The target is bacterial 6-carboxy-5,6,7,8-tetrahydropterin synthase.

Target sequence: MICISKTFEFCASHRLARQDWSEQKNADVFGKCTNVHGHNYRLEVSVSGPFQPETQMVMDASLLDSIVQENVIQELDHKHLNSDVPWLQDHIPTVEIILECIWKRLEGSIEQSGNGARLERLVLHETSRIFATRTRD

Starting minibinder sequence: SSEEFSRRLVALLESMGIDTEELKAASKKFDPEILAYQSVMFTLKNLKDEPGFSREALARFLEENGVGWHFN

Here is the predicted structure of the unmutated complex.
Amino acid sequence: MICISKTFEFCASHRLARQDWSEQKNADVFGKCTNVHGHNYRLEVSVSGPFQPETQMVMDASLLDSIVQENVIQELDHKHLNSDVPWLQDHIPTVEIILECIWKRLEGSIEQSGNGARLERLVLHETSRIFATRTRD
Amino acid sequence: SSEEFSRRLVALLESMGIDTEELKAASKKFDPEILAYQSVMFTLKNLKDEPGFSREALARFLEENGVGWHFN
Repeated sequence: MICISKTFEFCASHRLARQDWSEQKNADVFGKCTNVHGHNYRLEVSVSGPFQPETQMVMDASLLDSIVQENVIQELDHKHLNSDVPWLQDHIPTVEIILECIWKRLEGSIEQSGNGARLERLVLHETSRIFATRTRD
Repeated sequence: SSEEFSRRLVALLESMGIDTEELKAASKKFDPEILAYQSVMFTLKNLKDEPGFSREALARFLEENGVGWHFN
């Protein structure tokens, strides 16, 4: 299987907390992560599909860039994730949940680009050492 | 305090030769509870490409002021 991949960066602040828990319980469960803190995230997006007949590309990299920028990066970048991102409001914005929500936002837009292109893999780095990965079933 | 953090951040950026008028104007609308984080995000969005901007100086400043930020 051949993928074309692009990387993207955004920064955001967040905290890990349940609103229905006391501050002490949130501190007990999430430790320092229950305090507001920020990250420079790195997102890797991988797309698979057949080669387009005339270009022999899986997907045009500029189109992939536009789709991810418009549907994901512009909505997350320089935001406080807990309050500023409607599609994260009912979630604890862990790196895993952020990644899952990104998948749901990109999947249709990439498939609608035509020629059988499909979202194949996402990797979201929260730090240089902590990342989440999702692949297509 | 959020007012003191704002003055210190402005002073840092001005020491780098960076115009801070847009940051000052934007900060009037920031949420006091997360003002430090919104100020950092504004700086990284709008000011990081200015000649003289130092990410290392910003990172040191944030650490010295107790603002948790993880650069990747």

Every structure here, and every judgment of binding drawn from it, is a computed prediction and not a measurement.

With Gly68Asp, the predicted association of the binder with the target improves. The binder's Gly68 lies in a loop and makes a backbone-to-backbone hydrogen bond with the target's Gly38. Aspartate keeps that bond and also rests against the target's His37. The gain plausibly comes from placing a side chain beside the histidine, where glycine offers none. Asp68 enters the working design.

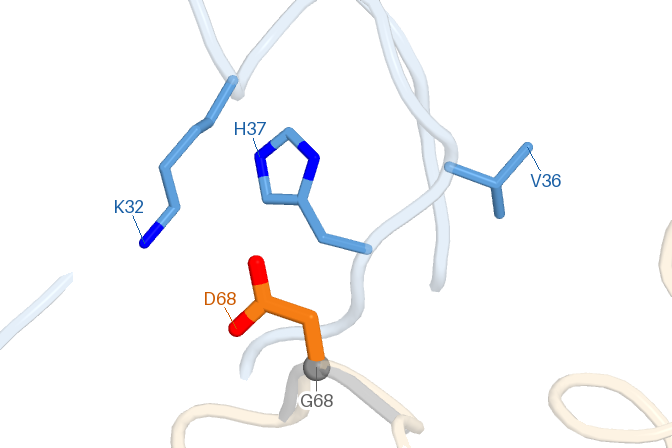
Gly68Asp near the target's Lys32, Val36 and His37, with the old residue in gray, the new side chain in orange and target residues in blue. In every panel, a dashed line is a polar contact in that particular model; the text counts only contacts that most of the models share.

With Leu44Tyr in place, the target is predicted to be engaged less well than by the working design. Leu44, in the binder's third helix, sits against the target's Cys11, whereas tyrosine only grazes Cys11 and Asn40. A compact aliphatic side chain may settle beside the cysteine more easily than a long, rigid phenol. Leu44 stays.

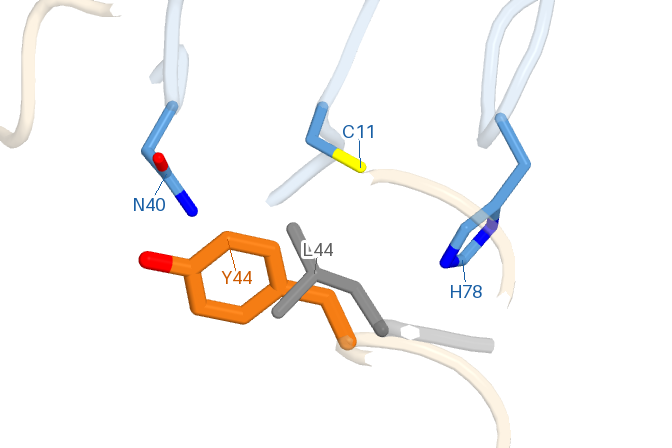
Leu44Tyr with the target's Cys11, Asn40 and His78.

The binder with Tyr37Leu is expected to bind far less avidly than the working design. Tyr37, also in the third helix, lies against the target's Ser13, Val36 and His37 and hydrogen-bonds to the backbone of Val36. The leucine variant cannot be placed reliably on the target, so there are no new contacts to show which difference between the side chains matters. Tyr37 is retained.

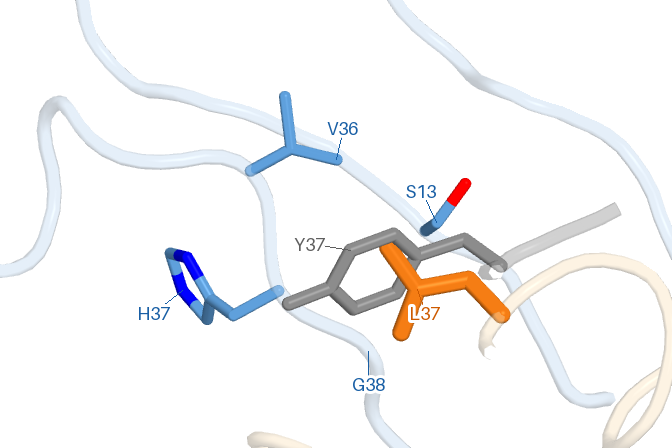
Tyr37Leu with the target's Ser13, Val36, His37 and Gly38.

For His70Gln, the model expects binding to fall. His70, in the binder's C-terminal loop, pairs its backbone with those of the target's Gly38 and Asn40 and leans on His39. Glutamine preserves all of this and also reaches the target's Thr127, so the contacts alone do not explain the decline. A flat imidazole may be a better neighbor for His39 than a flexible amide. His70 remains.

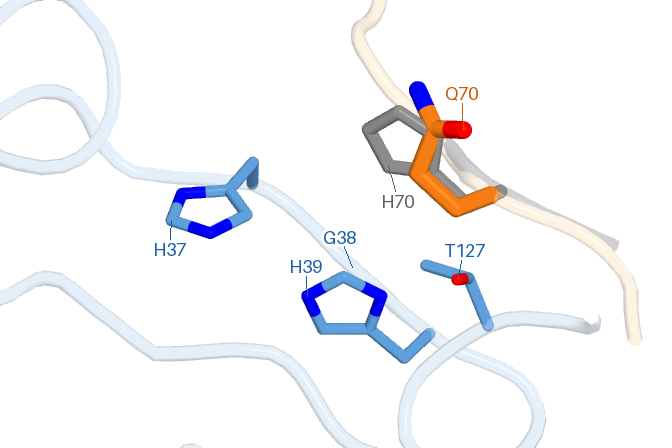
His70Gln with the target's His37, Gly38, His39 and Thr127.

With Asp68Glu, the modelled association improves. Like aspartate, glutamate touches the target's His37 and keeps the backbone hydrogen bond to Gly38. The charge and the partners are unchanged, so the cause is not evident, though the extra methylene may let the side chain lie more comfortably along the histidine. Glu68 is carried forward.

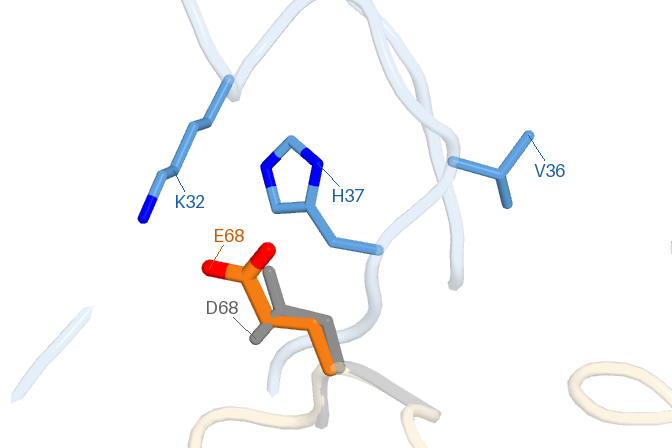
Asp68Glu with the target's Lys32, Val36 and His37.

With Leu44Tyr in place, now alongside Glu68, predicted engagement is poorer than for the working design. Leucine's contact with the target's Cys11 gives way to glancing contacts with Cys11, Asn40 and His78. The ring comes near more of the target but appears to fit closely against none of it. Leu44 is kept.

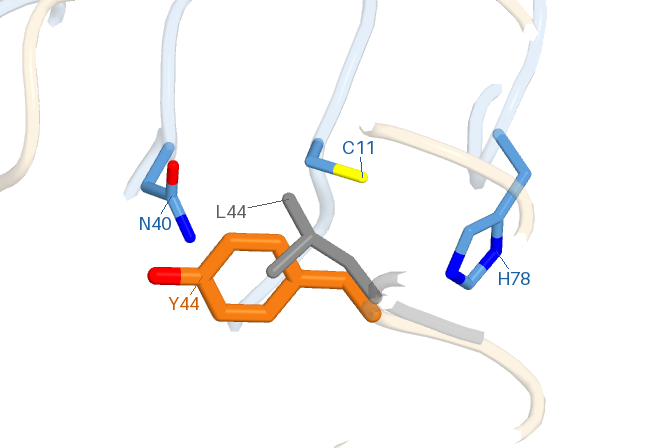
Leu44Tyr beside the target's Cys11, Asn40 and His78.

The binder with Lys45Asn should, by prediction, bind less avidly than the working design. Lys45, in the third helix, rests against the target's His78 and hydrogen-bonds to it through the binder's backbone. Asparagine still touches His78, but the bond disappears. Because that bond belongs to the main chain, the effect is probably indirect: the shorter, less helix-friendly residue may shift how this turn meets the histidine. Lys45 stays.

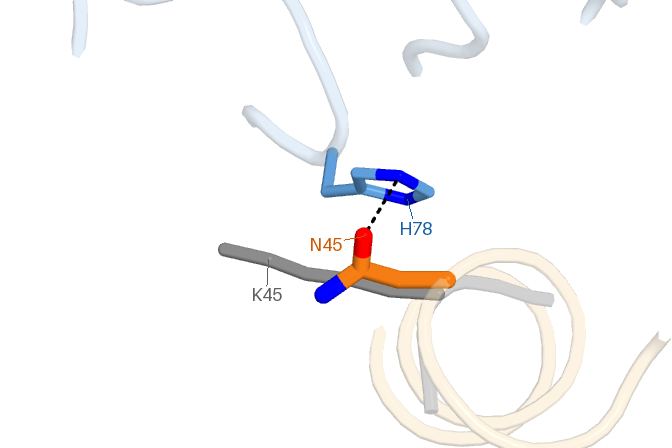
Lys45Asn with the target's His78.

For Tyr37Val, the model expects binding to hold at about the same level. Valine keeps the contacts with the target's Ser13, Val36 and His37 but gives up the hydrogen bond to the Val36 backbone, and the binder's Leu44 loses touch with Cys11. Neither the aromatic ring nor its hydrogen bond therefore seems essential. Why valine is tolerated when leucine was not is unclear; shape may matter, and the leucine trial also had Asp68 in place of Glu68. The working design keeps Tyr37.

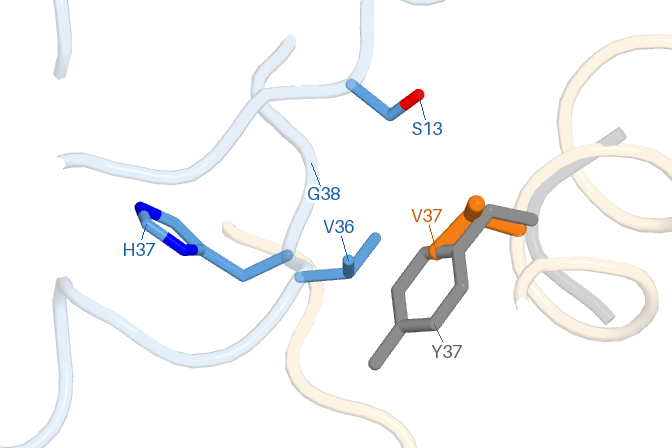
Tyr37Val with the target's Ser13, Val36, His37 and Gly38.

With Leu44Lys, the predicted association deteriorates sharply. Where leucine meets the target's Cys11, lysine has no contacts to compare, because the model finds no dependable arrangement of the complex. A charged amine may be costly in a spot that suits a hydrocarbon. Together with the tyrosine results, this suggests a preference for a moderately sized, nonpolar side chain, and Leu44 remains.

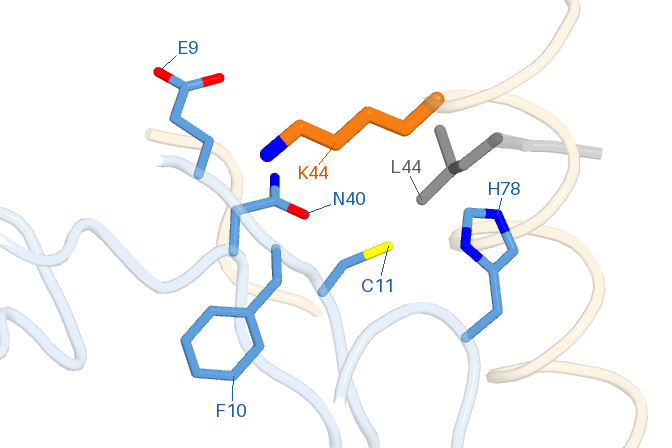
Leu44Lys with the target's Glu9, Phe10, Cys11, Asn40 and His78.

With Met41Val in place, the target is predicted to be engaged far less well than by the working design. From the third helix, Met41 bridges the target's strand residues Ala12 and Ser13 and its loop residues His78 and Lys79. The valine variant yields no trustworthy complex. A short side chain branched close to the backbone probably cannot span both surfaces as methionine does. Met41 is retained.

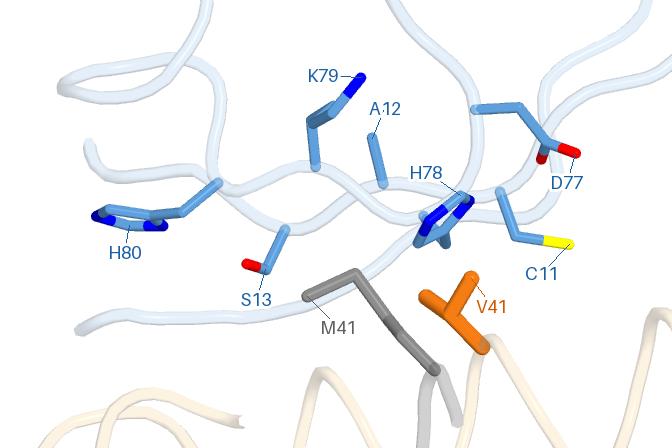
Met41Val with the target's Cys11, Ala12, Ser13, His78 and Lys79.

The binder with Met41Phe is expected to bind much less avidly than the working design. Phenylalanine reaches all of methionine's partners and adds the target's Cys11, while the binder's Leu44 loses its own contact with that cysteine. Reach and hydrophobicity are apparently not enough. Taken with valine, the result suggests that the site needs a long, slim, flexible side chain, and that a rigid ring may disturb the seating of the helix. Met41 stays.

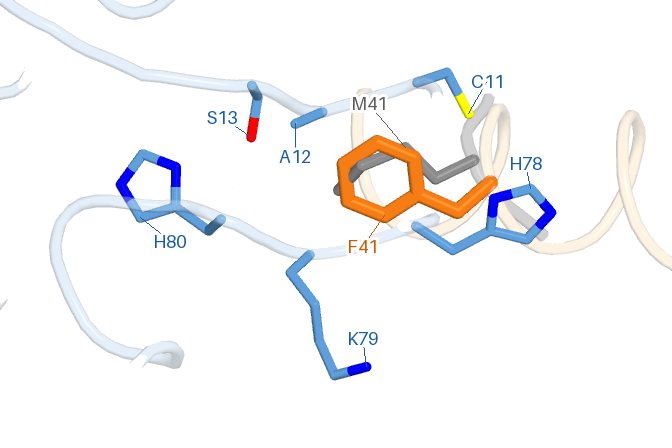
Met41Phe with the target's Cys11, Ala12, Ser13, His78, Lys79 and His80.

For Ile34Val, the model expects binding to fall steeply. Ile34, in the binder loop just before the third helix, nestles against the target's Val36 and His80. Valine touches the same residues, so the identity of the partners does not account for the drop. With one carbon fewer, it may fill the space between them too loosely. Ile34 is kept.

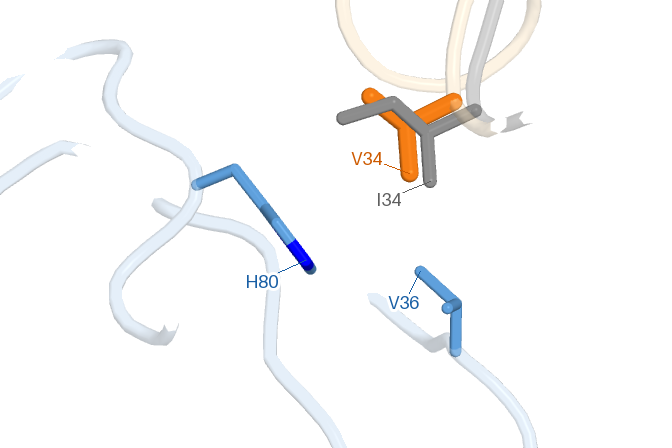
Ile34Val with the target's Val36 and His80.

With Gln38Arg, the predicted association improves. The binder's Gln38, in the third helix, has no consistent contact with the target, while arginine forms a salt bridge with the target's Asp84. Its greater length and positive charge suit that carboxylate, and the new pairing is the likely source of the gain. Arg38 joins Glu68 in the working design.

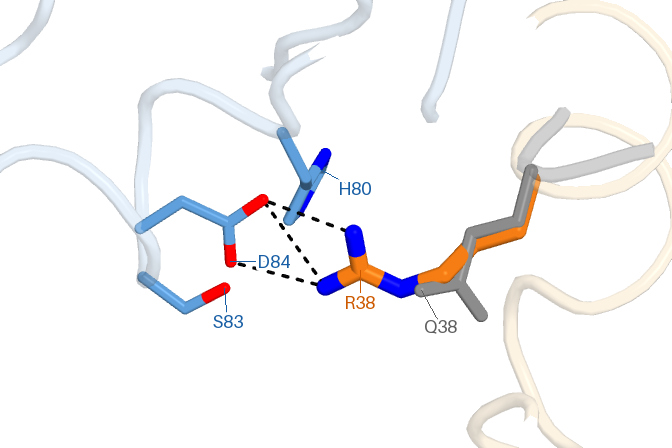
Gln38Arg with the target's His80, Ser83 and Asp84.

With Ile34Leu in place, the target is predicted to be engaged about as well as by the working design. Leucine lies against the target's Val36 and His80, just as isoleucine does. The two have the same size but branch differently, so, set beside the valine result, this suggests that nonpolar volume matters more here than branching. Ile34 remains.

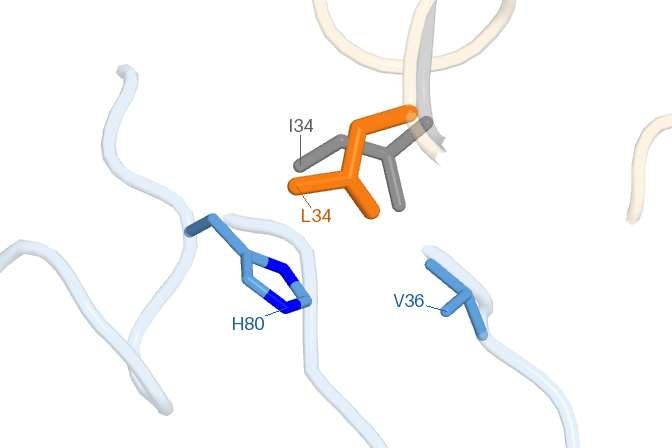
Ile34Leu with the target's Val36 and His80.

The binder with Leu44Tyr, this time in the presence of Arg38 and Glu68, is expected to bind less avidly than the working design. Here leucine itself only skims the target's Cys11, Asn40 and His78, and tyrosine does the same. A lost contact therefore cannot be the whole explanation for leucine's advantage. The bulkier, more polar ring may simply be harder to accommodate at this point on the helix. Leu44 stays.

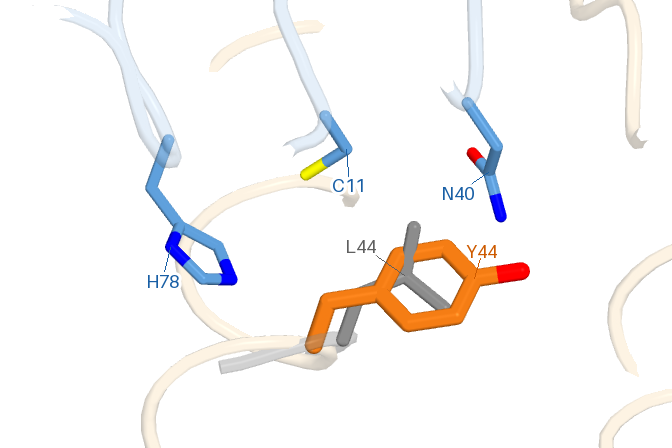
Leu44Tyr near the target's Cys11, Asn40 and His78.

For Ala25Glu, the model expects binding to stay about level. Position 25 is in the binder's second helix, and neither alanine nor glutamate makes a lasting contact with the target. The added charge presumably has nothing there to attract or repel. Ala25 is retained.

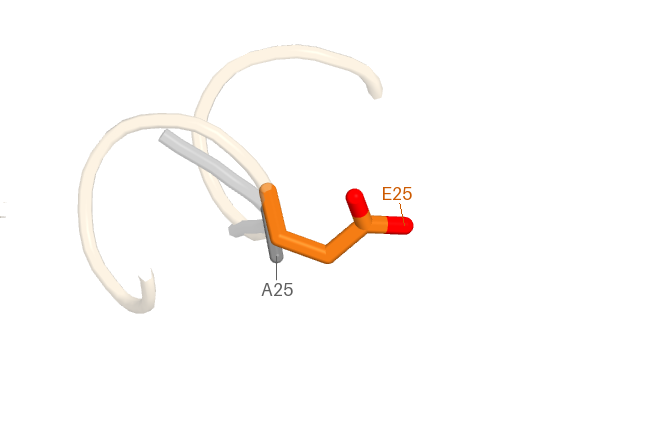
Ala25Glu, with no target residue close enough to be drawn.

The best design overall carries Gln38Arg and Gly68Glu, the latter reached by way of aspartate. It is predicted to bind far better than the starting design, and its interface is modelled with confidence.

Final sequence: SSEEFSRRLVALLESMGIDTEELKAASKKFDPEILAYRSVMFTLKNLKDEPGFSREALARFLEENGVEWHFN

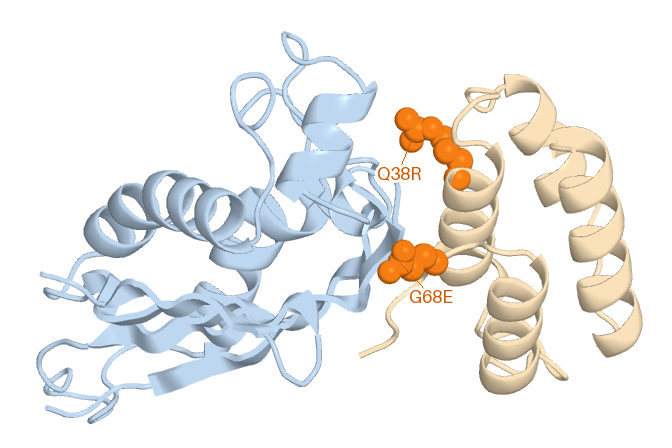
The whole final complex, with the target in pale blue, the binder in pale orange and the side chains that differ from the start as orange spheres.

The predictions favor a binder that meets this target with a closely fitted helix and a hydrogen-bonded loop. On and just before the helix, they favor flexible Met41 spanning the target's Ala12, Ser13, His78 and Lys79, and isoleucine or leucine at binder position 34 against the target's Val36 and His80. Binder position 37 covers the target's Ser13, Val36 and His37 with tyrosine, or about equally well with valine. Arg38 supplies a positive charge for the target's Asp84, Lys45 preserves the backbone bond to the target's His78, and leucine is preferred at position 44 even though its final contacts are faint.

In the loop, the modelled interface relies on backbone bonds from binder position 68 to the target's Gly38, and from position 70 to Gly38 and Asn40. Glutamate is the best residue tried at 68, beside the target's His37, and histidine is preferred at 70, against the target's His39 and Thr127. The binder's Trp69, never varied, contacts the target's Cys11, Gly38 and His39 and hydrogen-bonds to Asn40.

The predictions argue most strongly against binder valine at 34, leucine at 37, valine or phenylalanine at 41 and lysine at 44, and also against tyrosine at 44, asparagine at 45 and glutamine at 70. They favor side chains that fit their sites over ones that merely touch more of the target.